Client: The target is a SiaC family regulatory phosphoprotein domain-containing protein from the Bacteroidota/Chlorobiota group.

Target sequence: MENLIIEGVKSTYFTPQVIFNAETGECSITGESYLEDTWDFYRPILGWLKQYAEEVKNPVTFTFDLTYYNTSSSKCFLDIVKQLKEYQDAGGSVVINWKHPEDDDDIREEAEDYKNFLNIDINIISY

Starting minibinder: SRLDKLKEEFREQIKELAKEAEKAGNIEETKKVAKDFLEKAKEAEDIIEVMIIFNRHKRMLKRLM

Here is the predicted structure of the unmutated complex.
Amino acid sequence: MENLIIEGVKSTYFTPQVIFNAETGECSITGESYLEDTWDFYRPILGWLKQYAEEVKNPVTFTFDLTYYNTSSSKCFLDIVKQLKEYQDAGGSVVINWKHPEDDDDIREEAEDYKNFLNIDINIISY
Amino acid sequence: SRLDKLKEEFREQIKELAKEAEKAGNIEETKKVAKDFLEKAKEAEDIIEVMIIFNRHKRMLKRLM
């Protein structure tokens, strides 16, 4: 299957950079996420992960590297983590990394919420 | 339902936090945060989703205090 590569946008709305590598299973979302139609942006991301889990079935390392996001984006991130949890529960190998600026406790605490509520390990990385 | 009861409990807690945040003088932004919670909670389809949304808005309101 093909890689998923989306350049970030910084305008009146923000979309992150998306780099999903089909050969290595290394996946990252980097930057800022603030837009009105978040599902339209994140639907292909969820679709790619579903196809990878069904067809390739290799280990996935997923990194959230965000500095700002709105609530509708947070719901899409929850959907991503749920899908990664589903893959892990089906026997897949999943590593989730969650990076946050050292001074941003809100971003850190959201990862703690995912970890606690979904019972999934997340490597929380302060920078 | 358990989901509906949780949504109502969180609505009440958000209203209390908003009252405290308004005392600090951030009235317009507090109203935006509280309104956004009400809209997103109405649409939430499971307990984990509503808990994540609630925790986000609680953090936002505490920053306005």

Consultant: Every structure and binding outcome here is predicted by computation, not measured.

Client: In the model, does the binder mutant I27V, T30A, K35E, I52V tighten or loosen the complex?

Consultant: It loosens the modelled complex greatly. Only position 52, in helix 3, contacts the target. Valine keeps target Y114 and F117 but trades D113 for L78, while binder R56 loses its hydrogen bond to target T71. No single substitution can be blamed.

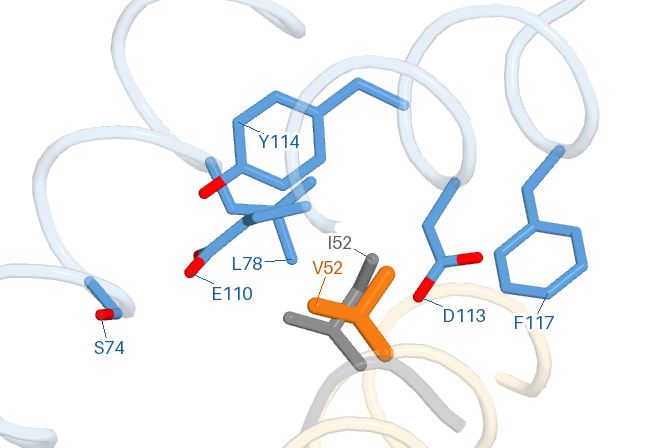
I52V beside target L78, D113, Y114 and F117, with the old side chain gray, the new one orange and target residues blue. Each close-up shows one of several predicted models, with close polar atoms joined by dashes; the text counts only contacts that most of the models share.

Client: What happens to binding with F10V, T30A, K32A and M65Q?

Consultant: It probably stays about level. None of these positions holds a steady target contact before or after, so the starting design remains the current lead.

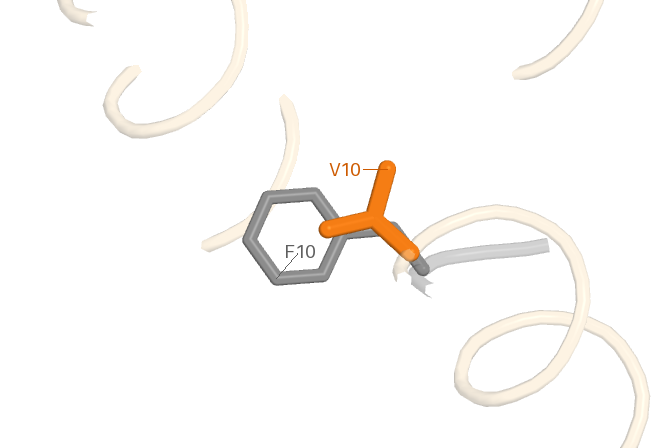
F10V, with no target residue near enough to draw.

Client: Explain what D36S, D46M, M51R and R56V do.

Consultant: They severely impair predicted binding, leaving no reliable placement. Binder R56 hydrogen-bonds to target T71 and the Y69 backbone and forms a salt bridge with E110; valine can do none of this. Methionine likewise cannot replace binder D46's bridge to target K82.

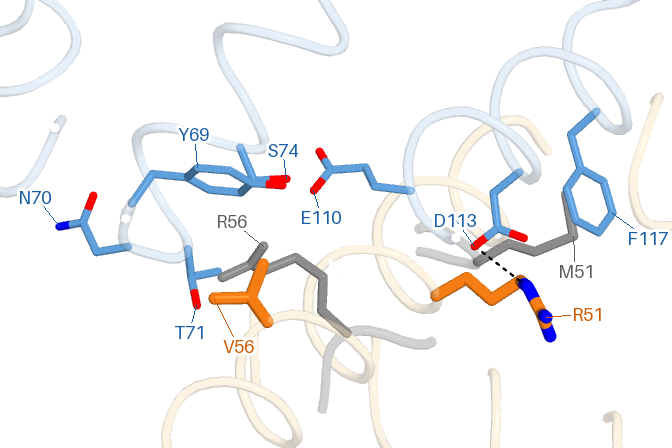
R56V and M51R near target Y69, T71, E110 and F117.

Client: Do E49D, I52V, N55I and R56Y tighten or loosen the complex?

Consultant: The modelled complex loosens sharply, and the binder shifts. Its Y56 only grazes target T71, and V52 leaves target Y114 and F117 for K75. Binder I55 reaches those rings and D49 pairs with target K75, but this apparently cannot compensate.

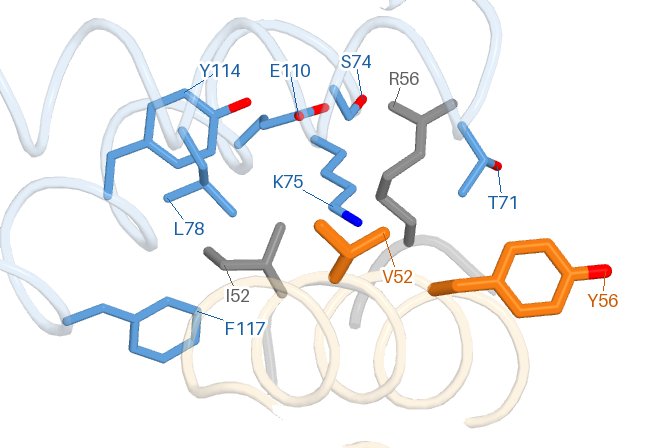
I52V and R56Y near target T71, K75, Y114 and F117.

Client: What happens with D46E and N55E?

Consultant: Binding probably deteriorates badly. Binder E46, in the loop, keeps the bridge to target K82. Position 55, however, exchanges a hydrogen bond to target D113 for a negative charge beside it, making repulsion the likely problem.

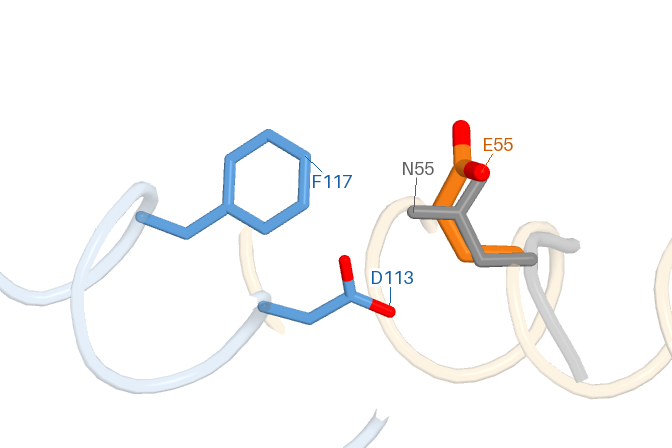
N55E beside target D113 and F117.

Client: Explain the effect of D36P and I52G.

Consultant: Predicted binding is heavily impaired, with no convincing complex. Glycine removes the side chain lying against target Y114 and F117, and both proline and glycine tend to destabilize helices.

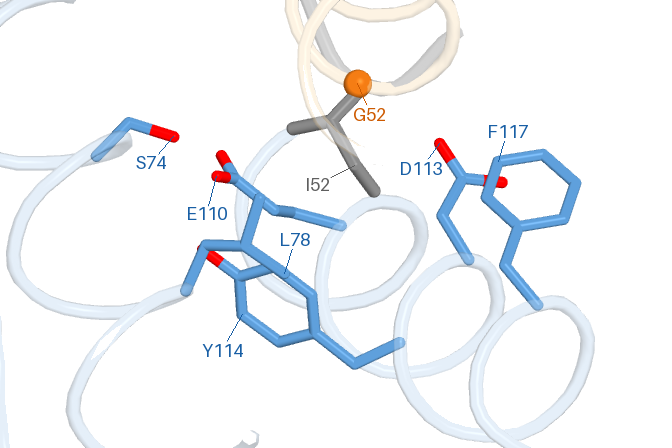
I52G overlaid on the current lead's pose, near target L78, Y114 and F117.

Client: Do I48T and M51F tighten or loosen it?

Consultant: They loosen it drastically, and the model finds no dependable fit. Binder I48 rests on target L78, F117 and L118, a hydrophobic patch that may suit smaller, polar threonine poorly. Phenylalanine could also crowd target F117, where flexible binder M51 fits.

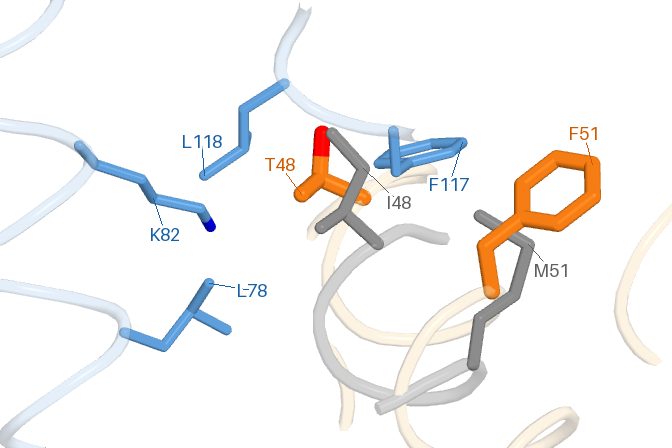
I48T and M51F near target L78, F117 and L118.

Client: What happens with K40Q, D46G, E49L and R56Q?

Consultant: Binding probably falls steeply, and the placement becomes uncertain. All four positions lose their charge, ruling out the bridges from binder D46 to target K82 and from binder R56 to target E110.

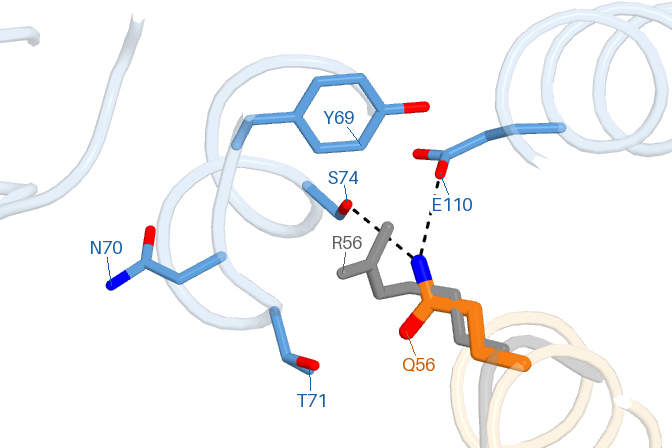
R56Q near target Y69, T71 and E110.

Client: Explain what R56V and R59N do.

Consultant: They badly impair predicted binding, with no trustworthy pose. These helix 3 arginines pair with target E110 and D113, respectively. Short, neutral replacements presumably leave that acidic surface without partners.

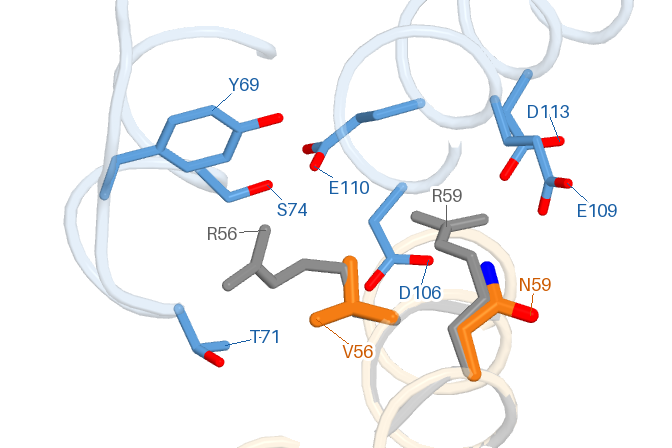
R56V and R59N overlaid on the current lead's pose, near target T71, E110 and D113.

Client: Do D46N, N55Q, R59V and R63M tighten or loosen the complex?

Consultant: They loosen it greatly in the model, which cannot settle on an arrangement. Binder R56 remains, but the charges facing target K82, D113 and D106 are gone, suggesting that it cannot hold the interface alone.

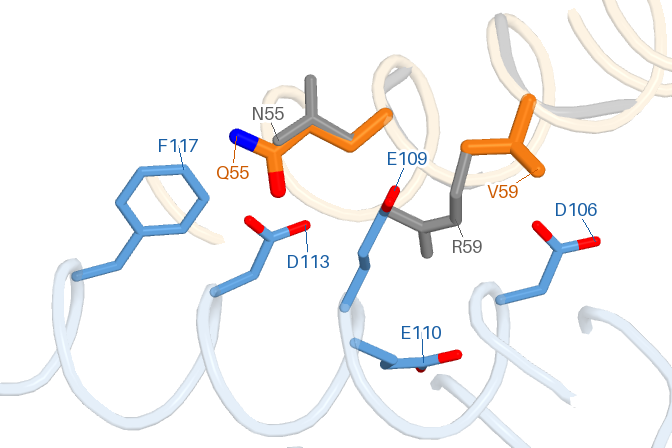
R59V and N55Q overlaid on the current lead's pose, near target D106, D113 and F117.

Client: What happens with K40E, D46N, R59T and M60W?

Consultant: Binding probably deteriorates severely, with no credible docking. The partners for target K82 and D113 are again neutralized, and bulky tryptophan replaces a methionine that only brushes target T71. Any of these could contribute.

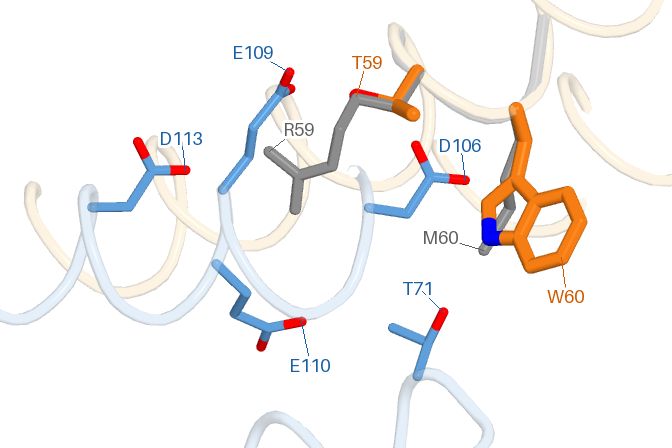
R59T and M60W overlaid on the current lead's pose, near target T71, D106 and D113.

Client: Explain the effect of K40H and N55L.

Consultant: They enhance predicted binding, and this mutant becomes the current lead. In helix 2, histidine keeps target T71 and adds K75, perhaps an easier neighbor for it than for positive lysine. Leucine gives up the hydrogen bond to target D113 but lies against both D113 and F117. Binder D36 also gains a hydrogen bond to target T71. The substitutions' separate shares are unknown.

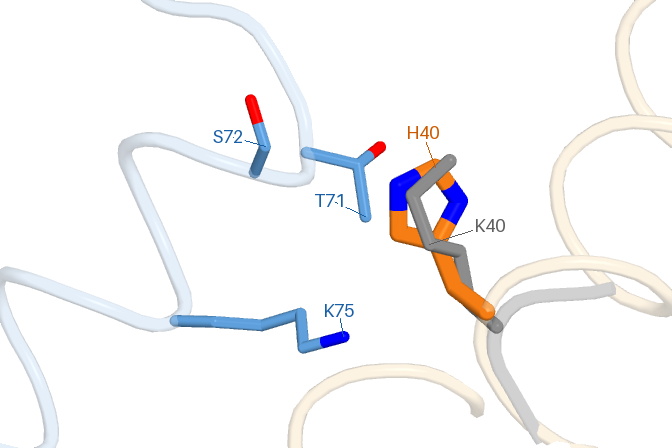
K40H beside target T71, S72 and K75.

Client: Do H40D, E43Y, H57T and R63K tighten or loosen that complex?

Consultant: They loosen the modelled complex considerably. Binder K63 preserves the bridge to target D106. But binder D40 no longer reaches target K75, and both binder T57 and D36 lose their hold on target T71, plausibly weakening this edge of the interface.

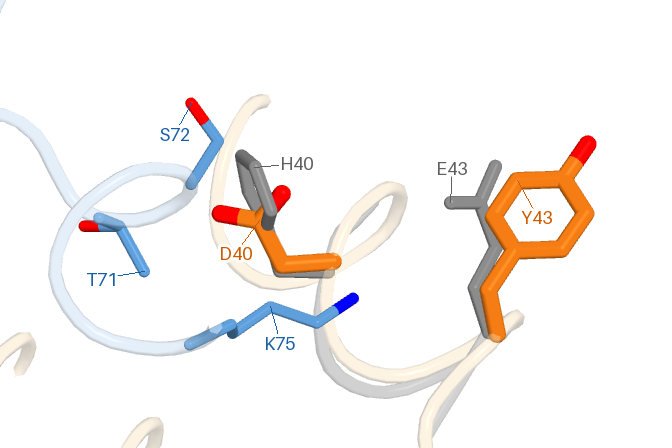
H40D and E43Y near target T71, S72 and K75.

Client: What happens with D36Y, M51F, I52T and R59D?

Consultant: Binding probably drops sharply, leaving no reliable pose. Aspartate replaces an arginine facing acidic target D106, E109 and D113, inviting repulsion. Threonine also brings a hydroxyl to the hydrophobic patch around target L78 and F117.

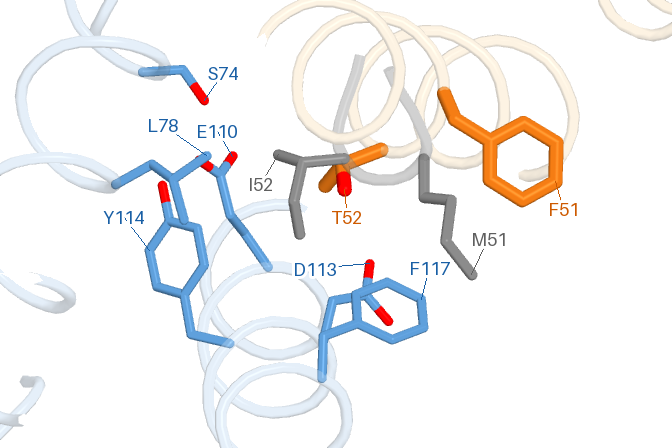
I52T and M51F overlaid on the current lead's pose, near target L78, Y114 and F117.

Client: Explain what K42A, E43D, E45K and I52V do.

Consultant: They enhance predicted binding, and all four carry forward into the current lead. Binder K45, in the loop, forms a new salt bridge with target D79, despite nearby target K82. Binder V52 gives up target D113 but retains L78, Y114 and F117, while positions 42 and 43 make little or no contact. The bridge is a plausible cause. I52V also appears in much weaker mutants, so it earns no credit alone.

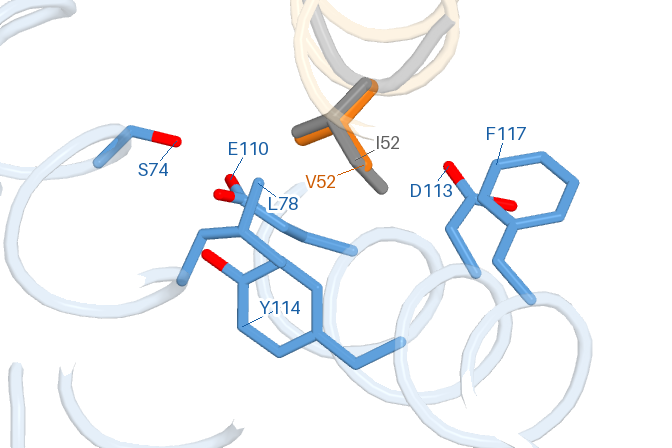
I52V near target L78, Y114 and F117.

Client: Do D36E, H40K, K45E and V52I tighten or loosen the complex?

Consultant: They loosen it greatly, and the modelled binder shifts. Its positions 36, 40 and 45 lose steady contact, including the bridge to target D79, and I52 moves from the hydrophobic patch to target K75. Three substitutions restore starting residues, so their effect may depend on the surrounding sequence.

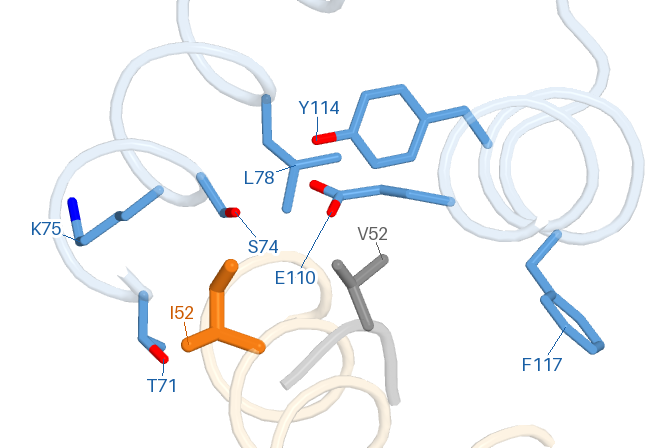
V52I near target K75, L78, Y114 and F117.

Client: What happens with F10T, A18E, F54Y and L55N?

Consultant: Binding probably stays about level, and the current lead stands. Only position 55 engages the target. Asparagine gives up target F117 but regains the hydrogen bond to D113, apparently an even trade.

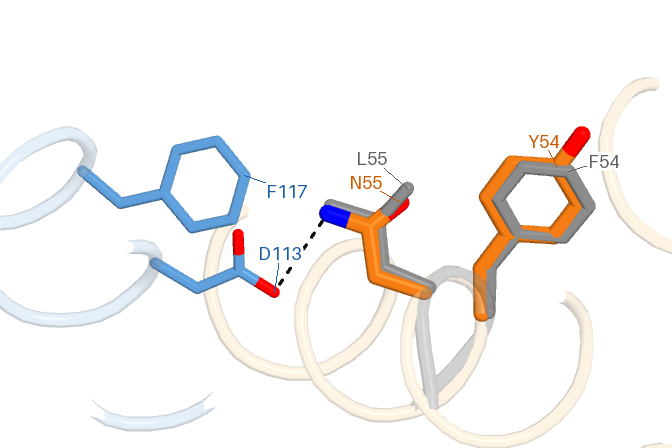
L55N and F54Y with target D113 and F117.

Client: Explain the effect of D36E and R59P.

Consultant: They strongly impair predicted binding. Binder E36 still hydrogen-bonds to target T71, which points toward the proline. It loses the bridge to target D113, merely skims D106 and may distort helix 3.

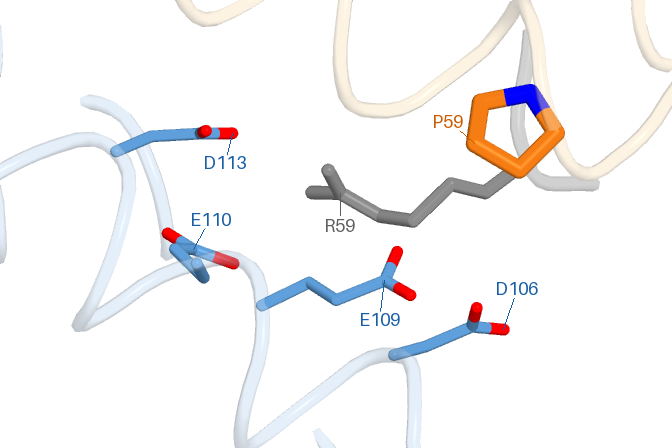
R59P near target D106, E109 and D113.

Client: Do E49Q and R63G tighten or loosen the complex?

Consultant: They loosen the modelled complex substantially. Glutamine keeps target L78 but loses the salt bridge to K75, and glycine abandons the bridge to target D106. Removing a like charge near target D79 apparently does not offset these losses.

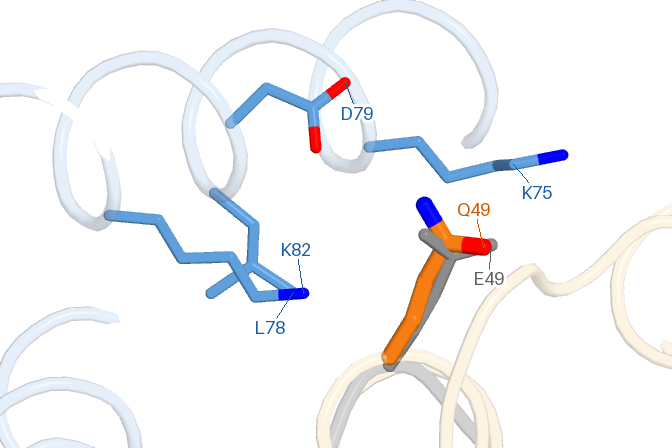
E49Q near target K75, L78 and D79.

Client: Which design comes out best?

Consultant: The one carrying K40H, K42A, E43D, E45K, I52V and N55L. It is predicted to bind far better than the start, with a confidently modelled interface.

Final sequence: SRLDKLKEEFREQIKELAKEAEKAGNIEETKKVAKDFLEHAADAKDIIEVMVIFLRHKRMLKRLM

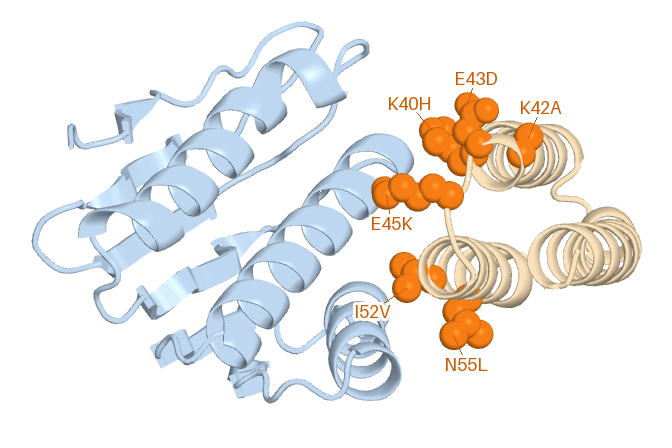
The final complex, with the target pale blue, the binder pale orange and side chains that differ from the start as orange spheres.

Client: What does this target want from a binder?

Consultant: The predictions favor a hydrophobic center flanked by matched charges. Binder I48, M51 and valine or isoleucine at 52 cover the patch formed by target L78, Y114, F117 and L118. Position 55 accepts leucine or asparagine.

On one side, binder R56, R59 and R63 pair with target E110, D113 and D106, and R56 also hydrogen-bonds to target T71 and the Y69 backbone. On the other, binder K45, D46 and E49 pair with target D79, K82 and K75. Binder D36, H40 and H57 gather around target T71.

Since the substitutions come in groups, these preferences are inferences. The predictions argue against acids at binder 55 or 59, glycine or threonine in the hydrophobic center, phenylalanine at 51, proline in the contacting helices and neutral replacements for the salt-bridging residues.